The target, a YtkA-like domain-containing protein from a viral metagenome: MANSYLKGQTIKIEGRFSENGTAVDPAIVYVRTLNPANVAVDHAYGALPNDVTKVAAGHYRYDLLLDVSGTWTYRVEGAGTHVTAMEGVVTAHAPAWALW

The starting design, an 81-residue minibinder: EEEEEEIEVEVEIDENGNIRIVVTMPARPAAAPAAPRARLPLEEVRPGEYRATVTVGGRTETQTIRPGESRRFRFRVLRLR

Backbone model:
């Protein structure tokens, strides 16, 4: 049974920030998303609607809902006192019944 | 000075098929150069079996993952000060 289906799924995107092996909290933390329709959204820790949570020192989580089929880009970013970023790509496929 | 820094990507799929991606990245004071990029196409290649392909800094690693498993991808990058 072929079931390559990620649309409608929520994926936990987590970022850990370290300096010399020790967890650090950047002054500013973002998870930025770009959906398959080229809609970009910035999700900031500490900003409403509080969709970025701090799990532990230096460790943050955003739950990404894959509600559009196609390629999603996300970027986990620290800024201010500590700077780094990492981009990721996740592909959401339409379910077989939705192609109809 | 140049030092090797480790970037780690962990992909976990729980017994119910829920997906979790954890990226561990070095951060430093002051403005940094362009961030490394990671790509993670996650495809179900057979019922219950996923293929994760992670690309960081031009290097690509591929592993298969089933529910209840996790995989770690580790990449060494040079960091200039």
């Amino acid at each position: 049974m072929a079931n390559s289906y990620l649309k409608g799924q929520t994926i936990k995107i987590e970022g850990r920030f370290s300096e010399n092996g020790t967890a650090v909290d950047p002054a500013i933390v973002y998870v930025r998303t770009l959906n398959p329709a080229n809609v970009a959204v910035d999700h900031a820790y500490g900003a409403l609607p509080n969709d970025v949570t701090k799990v532990a020192a230096g460790h943050y989580r955003y739950d990404l809902l894959l509600d559009v089929s196609g390629t999603w880009t996300y970027r986990v970013e620290g800024a201010g006192t500590h700077v780094t970023a990492m981009e990721g790509v996740v592909t959401a496929h339409a379910p077989a019944w939705a192609l109809w | 000075e140049e030092e090797e820094e480790e970037i780690e990507v962990e992909v976990e799929i729980d017994e119910n098929g829920n997906i979790r991606i954890v990226v561990t990245m070095p951060a430093r004071p002051a403005a940094a150069p362009a961030a490394p990029r990671a790509r993670l196409p996650l495809e179900e290649v057979r019922p219950g079996e996923y293929r994760a392909t992670v690309t960081v800094g031009g290097r690509t690693e591929t592993q298969t993952i089933r529910p209840g498993e996790s995989r770690r991808f580790r990449f060494r990058v040079l960091r200039l000060r």

The site lay along the edges of the target's strands. The binder's second strand paired with the target strand running from Lys12 to Ser18, and binder Met25 rested among target Phe17, Val76, Thr84, Ala85 and Met86. The binder loop that followed reached target Val83 to Glu87.

All structures and outcomes here were computational predictions, with no experimental check.

## Variant 1: Val23Thr + Ala27Leu

This pair was predicted to be helpful, and it became the best design so far. Thr23 kept valine's backbone hydrogen bonds to target Glu14 and Arg16 and its contact with Met86. Ala27 had touched target Phe17 and Thr84; leucine also reached the target's Val24, Pro26, His82 and Val83. Filling this largely nonpolar patch probably explained the gain, although leucine was not tested alone.

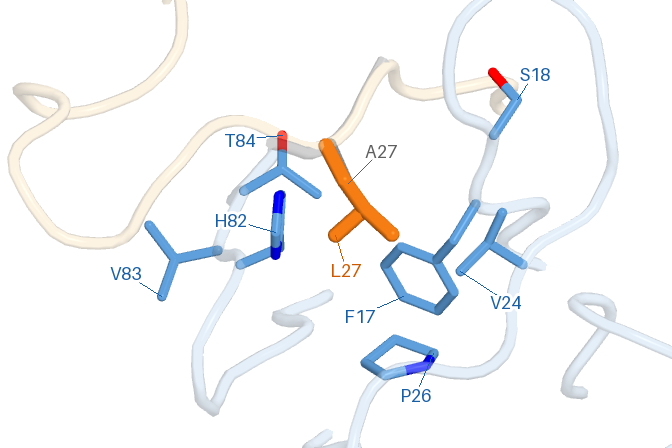
Ala27Leu near Phe17, Val24, Pro26 and His82, with the old side chain gray, the new one orange and target residues blue. These views use one predicted model apiece and draw its polar contacts as dashes; some don't hold up in repeat predictions, and the text doesn't count them.

## Variant 2: Ile19Val + Arg37His

These replacements were predicted to be harmless but brought no gain, and were not kept. Val19 held its backbone pairing with target Lys12 while its side chain contacted Tyr5 instead of Ile11. At binder position 37, a salt bridge to target Glu87 became a hydrogen bond, perhaps an adequate substitute.

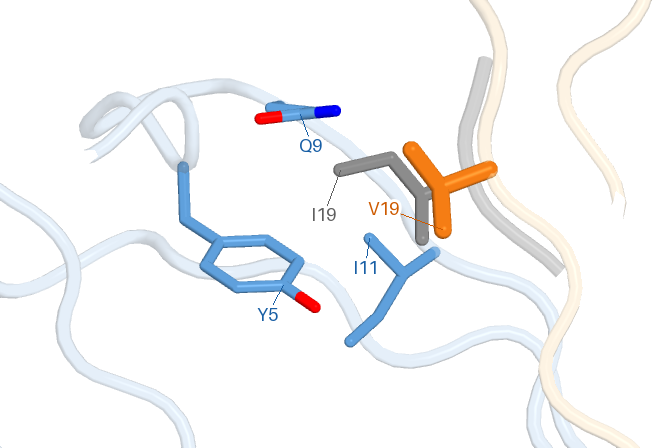
Ile19Val with target Tyr5, Gln9 and Ile11.

## Variant 3: Leu40Ala + Glu44Ile

Predicted affinity was lower than for variant 1. Leu40 had grazed target Tyr74, Val89 and Val90, whereas alanine brushed only Val89. Ile44 traded glutamate's faint contacts with target His93 and Pro95 for packing against Tyr5. That new contact may not have repaid the loss of leucine's nonpolar bulk.

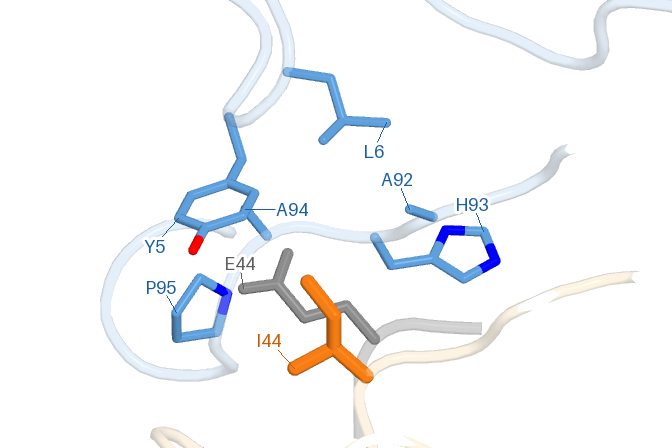
Glu44Ile with target Tyr5, His93 and Pro95.

## Variant 4: Pro26Thr + Ala30Ile

The result was expected to be a weaker binder. The backbone of binder Pro26 had hydrogen-bonded to target Thr84, and threonine lost that bond, though Met25 gained one to target Ser18. Ile30 simply kept alanine's backbone pairing with target Thr81. The lost bond was a possible cause, but the two replacements could not be separated.

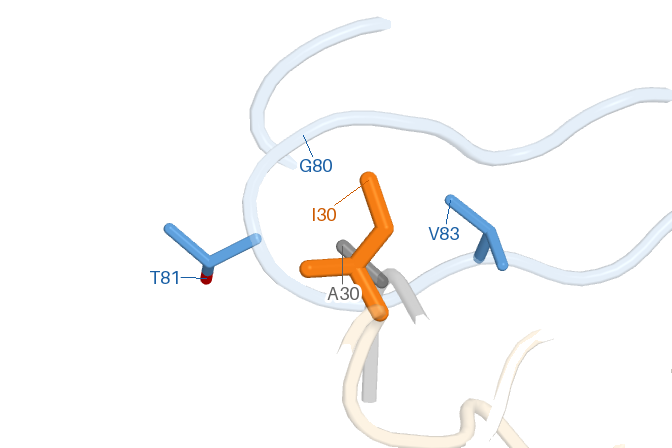
Ala30Ile beside target Gly80, Thr81 and Val83.

## Variant 5: Leu40Ser + Val56Ala

Together these were predicted to be severely damaging. Ser40, like leucine, only skimmed the target around Tyr74 and Val89, and Ala56 lost valine's slight touch on target Met86. Such small contact changes did not explain the drop. Shrinking both hydrophobic strand residues may have loosened the binder's own fold.

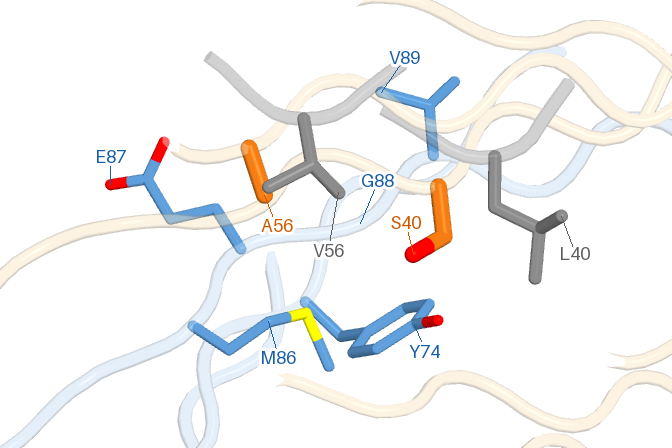
Leu40Ser and Val56Ala with target Tyr74, Met86 and Val89.

## Variant 6: Ile19Tyr + Pro26Val

Predicted affinity was about unchanged, so variant 1 stayed the best design so far. Tyr19 retained the contacts with target Ile11 and Lys12, spread over Tyr5 and Gln9, and hydrogen-bonded to the backbone of Ser4. Val26 preserved the bond to target Thr84 that threonine had lost. A wider footprint did not guarantee a gain.

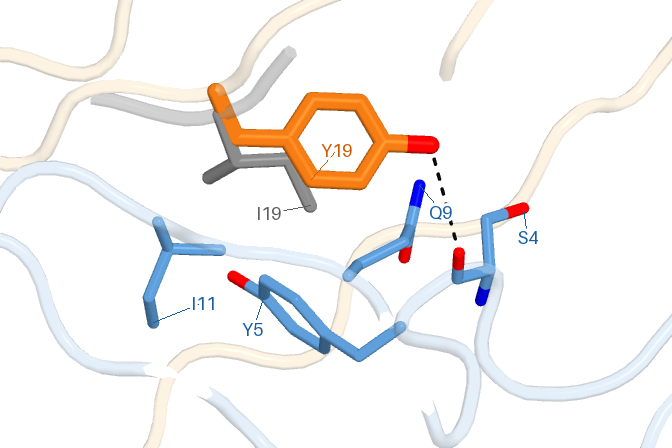
Ile19Tyr among target Ser4, Tyr5, Gln9 and Ile11.

## Variant 7: Arg28Lys + Val45Ser

This variant was inferior by the score. Lys28 paired with the backbone of target Val83 just as arginine had, and neither residue at binder position 45 touched the target consistently. The contacts left the loss unexplained.

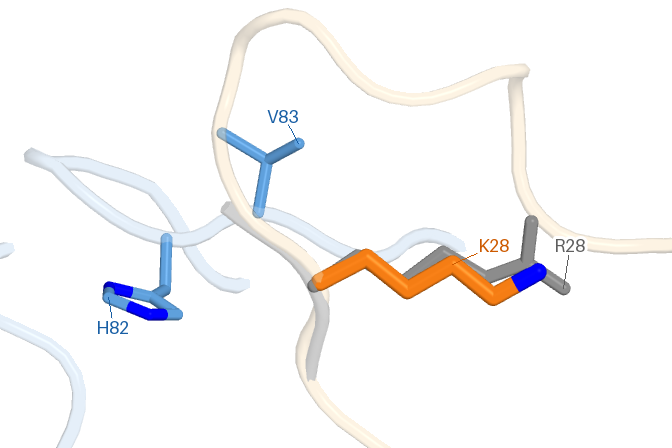
Arg28Lys next to target His82 and Val83.

## Variant 8: Arg20Asp + Glu44Phe

The combination was predicted to be harmful. Arg20 had lain across target Lys12 and Glu14, forming a salt bridge with the latter. Aspartate removed the bridge and put a negative charge near Glu14, a likely source of repulsion. Phe44 settled against target Pro95 and Trp97 without rescuing the design.

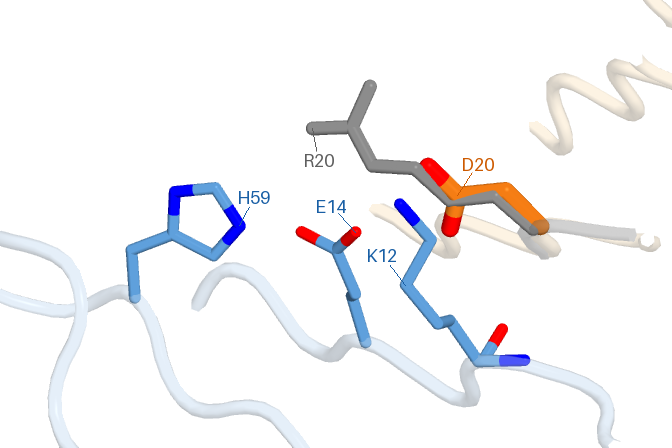
Arg20Asp facing target Lys12, Glu14 and His59.

## Variant 9: Gly17Ala + Ala38Val

Both were predicted to be tolerated in this pairing, with no advantage, and neither was carried forward. Ala17 lost glycine's backbone hydrogen bond to target Gln9. Val38 stayed against target Met86 and added backbone bonds to Glu87 and Val89, consistent with valine's preference for strands. The gain and loss may have cancelled.

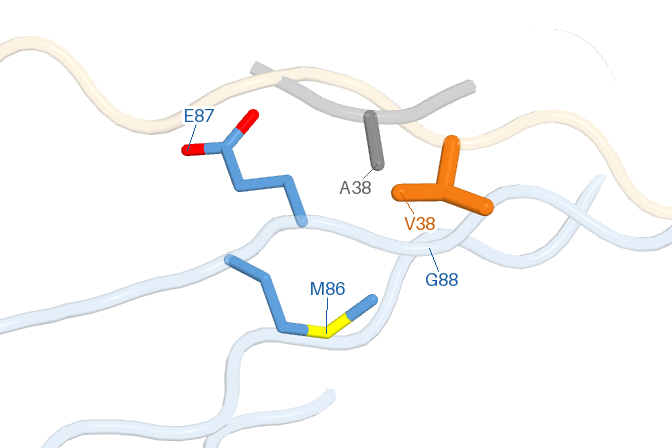
Ala38Val alongside target Met86, Glu87 and Gly88.

## Variant 10: Pro29Ile + Ala30Glu

This was expected to be a far weaker binder, and it could not be placed reliably on the target. Previously, Pro29 had leaned on target His82 and Ala30 had paired with the backbone of Thr81. Proline restricts backbone motion, so its removal may have unsettled the loop, though glutamate could also have been responsible.

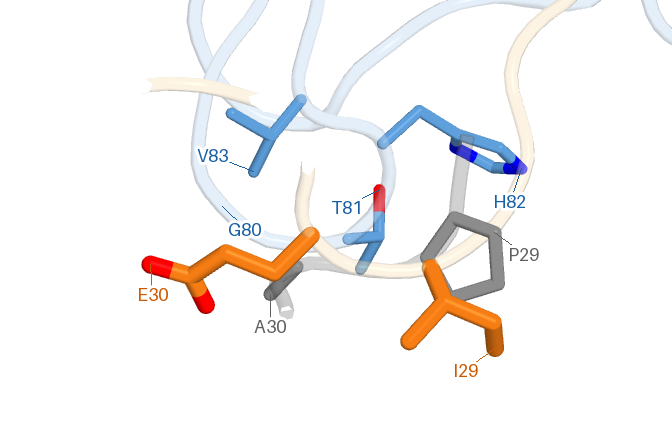
Pro29Ile and Ala30Glu by target Thr81, His82 and Val83.

## Variant 11: Ile7Arg + Arg20Phe

Predicted affinity was much lower. Phe20 still touched target Lys12 but could not form the salt bridge to Glu14. Arg7 hydrogen-bonded to the backbone of target Ala85, where isoleucine had brushed Met86, and binder Pro29 lost contact with target His82. Putting a charge at a hydrophobic strand position may have compounded the loss of the bridge.

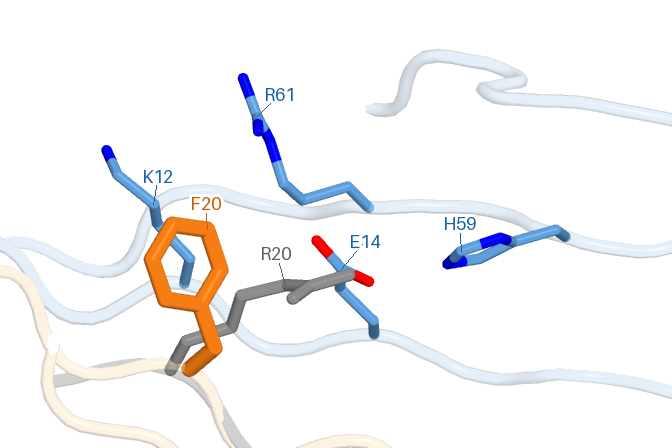
Arg20Phe with target Lys12, Glu14, His59 and Arg61.

## Variant 12: Gly17Glu + Arg20His

The pair was predicted to be damaging. Glu17 exchanged the backbone bond to target Gln9 for a salt bridge with Lys7. His20, shorter than arginine and mostly uncharged, kept only the contact with target Lys12. Aspartate, phenylalanine and histidine had each broken the bridge to Glu14 in a poorer design, suggesting that it mattered.

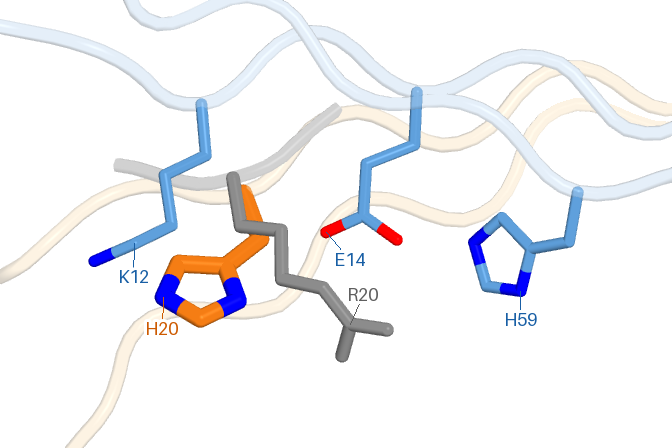
Arg20His near target Lys12, Glu14 and His59.

## Variant 13: Gly17His + Arg37Asn

A weaker binder was expected here. His17 maintained the backbone bond to target Gln9, but Asn37 gave up the salt bridge to Glu87 and found no lasting partner. Histidine at position 37 had stayed in touch with Glu87 in variant 2, so complete disengagement may have been the cost.

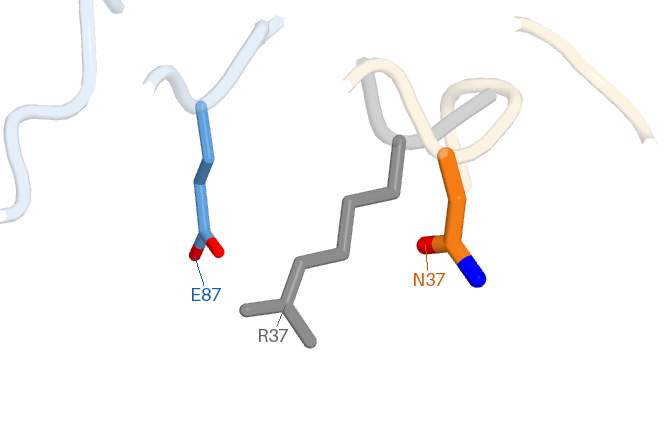
Arg37Asn and target Glu87.

## Variant 14: Arg28Met + Tyr50Thr

These replacements were predicted to be very harmful, and the modelled binding position became uncertain. Arg28 had bonded to target Val83 through its backbone, and Tyr50 had only grazed target Gln9. Neither contact explained so large a loss; the tyrosine ring may have supported the binder's own structure.

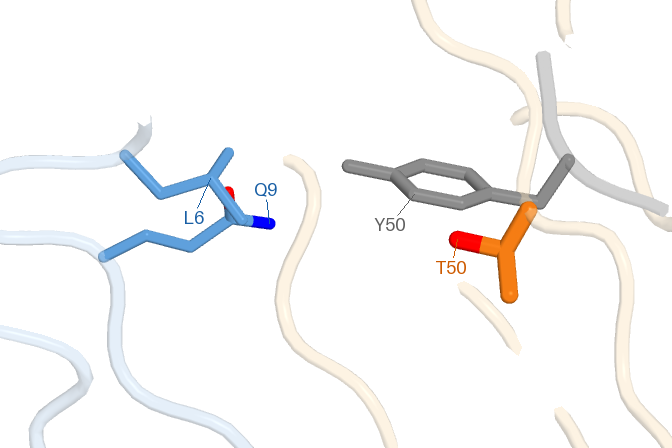
Tyr50Thr near target Leu6 and Gln9, with the variant laid onto the earlier design's pose.

## Variant 15: Ile19Gln + Val56Trp

By the score this variant was far inferior, and no trustworthy arrangement of the complex emerged. Polar glutamine may have suited target Ile11 less well than isoleucine or the tolerated valine and tyrosine. Binder Val56 had lightly touched target Met86. Since both shrinking and enlarging it accompanied large losses, it may have needed a close fit.

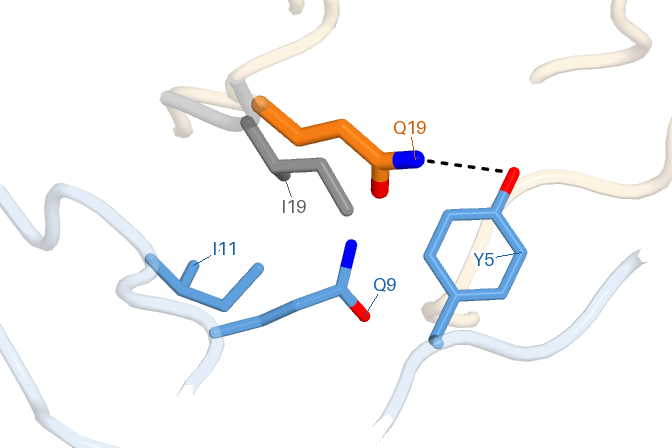
Ile19Gln with target Tyr5, Gln9 and Ile11.

## Variant 16: Arg28Asn + Pro41Ala

This pair was predicted to be highly advantageous, and it replaced variant 1 as the best design so far. Locally little changed: Asn28 kept the backbone pairing with target Val83, and Ala41 still just brushed Val89. Elsewhere, binder Ala34 gained a backbone bond to target Arg75, Pro36 met Glu87, and Arg37 traded its salt bridge for backbone pairing with Ala85.

Binder Ala38, Leu40 and Leu42 were now hydrogen-bonded along the target backbone from Glu87 to Thr91. Proline lacks an amide hydrogen and distorts strands, so its removal plausibly let the binder's third strand pair properly, although Asn28 may have contributed.

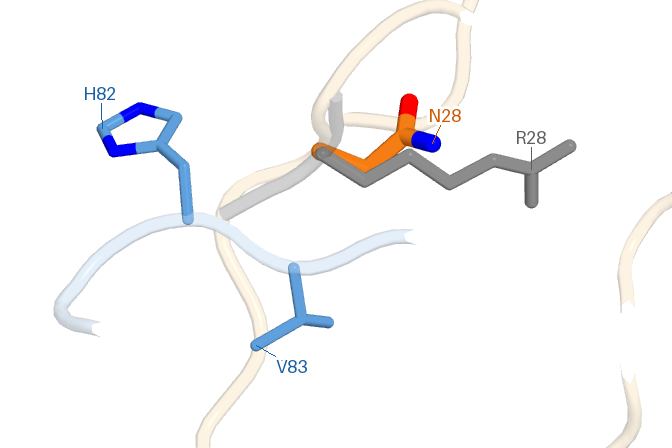
Arg28Asn beside target His82 and Val83.

## Variant 17: Leu40Pro + Glu44Gln

Against variant 16, predicted affinity was far lower. Leu40 had paired with the backbone of target Glu87 and Val89. Proline lost that pairing and contacted Tyr5 and Val90 instead, as the binder shifted on the target. Gln44 lost glutamate's faint touch on target His93. A proline interrupting the paired strand was the likeliest cause.

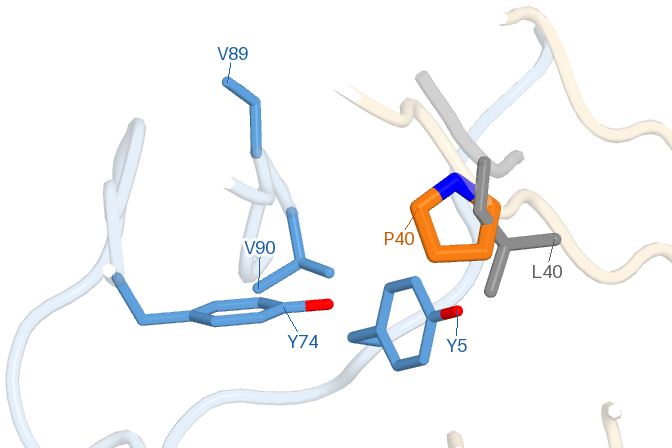
Leu40Pro with target Tyr5, Tyr74, Val89 and Val90, with the old binder laid onto the new pose.

## Variant 18: Ile19Val + Glu44Gln

The pair was predicted to be harmless, and variant 16 remained the best design so far. Val19 kept the contacts with target Ile11 and Lys12 and added a backbone bond to Gln9, while binder Ile21 lost touch with Ile11. Gln44 hydrogen-bonded to the backbone of target Ser4 and Leu6. Its tolerance here pointed to Leu40Pro as the main problem in variant 17.

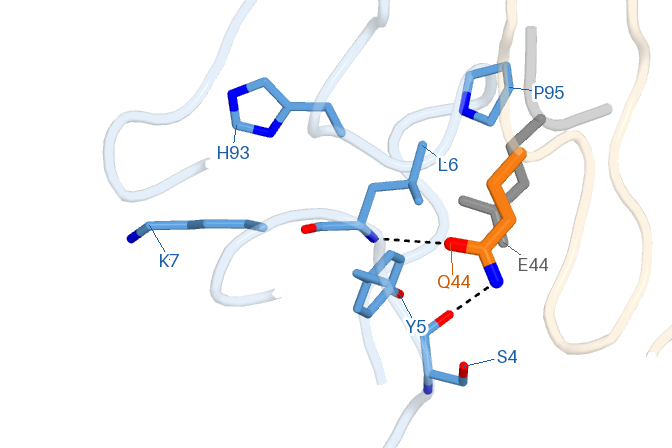
Glu44Gln with target Ser4, Leu6 and His93.

## Variant 19: Arg37Phe + Ala38Pro

Predicted affinity stayed about level, and the replacements were not kept. Phe37 lay against target Ala85, Met86 and Glu87 in place of arginine's backbone bond to Ala85. Pro38 retained backbone pairing with target Glu87 and contacted Met86. The added packing may have offset other losses, including binder Ala34's bond to target Arg75.

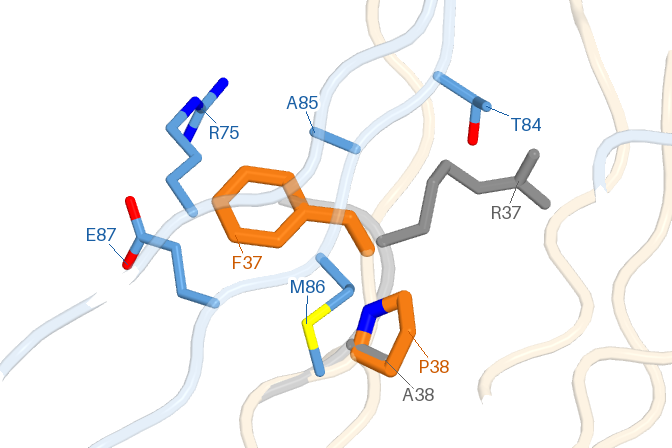
Arg37Phe and Ala38Pro with target Arg75, Ala85, Met86 and Glu87.

## What the target wanted

The best design overall was variant 16, carrying Val23Thr + Ala27Leu + Arg28Asn + Pro41Ala. Its predicted affinity was far higher than the starting design's, and its interface was modelled with confidence.

Its sequence: EEEEEEIEVEVEIDENGNIRIVTTMPLNPAAAPAAPRARLALEEVRPGEYRATVTVGGRTETQTIRPGESRRFRFRVLRLR

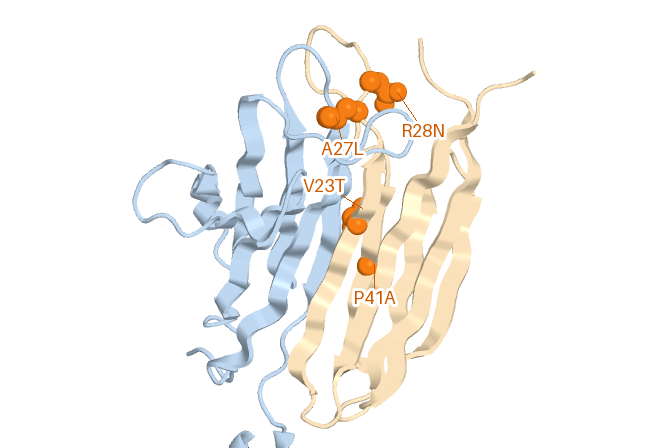
The final complex, with the target pale blue, the binder pale orange and side chains that differ from the start as orange spheres.

The predictions favored backbone pairing along both target edges: binder residues 19 to 27 with target Lys12 to Ser18, and binder residues 37 to 42 with target Ala85 to Thr91. Nonpolar Met25 and Leu27 covered the patch around target Phe17 and Thr84, while positively charged Arg20 and Arg39 met target Glu14 and Glu87. Binder position 19, beside target Ile11, accepted aliphatic or aromatic side chains. In the loop, the favored design had Asn28, Pro29 against target His82, and a small Ala30.

The predictions argued against proline at binder position 40 and probably 41, although it was tolerated at 38. They also disfavored losing the positive charge at 20, shrinking Leu40, and replacing Ile7, Tyr50 or Val56, which may have supported the fold. Because replacements always came in pairs, these preferences for single positions remained inferences.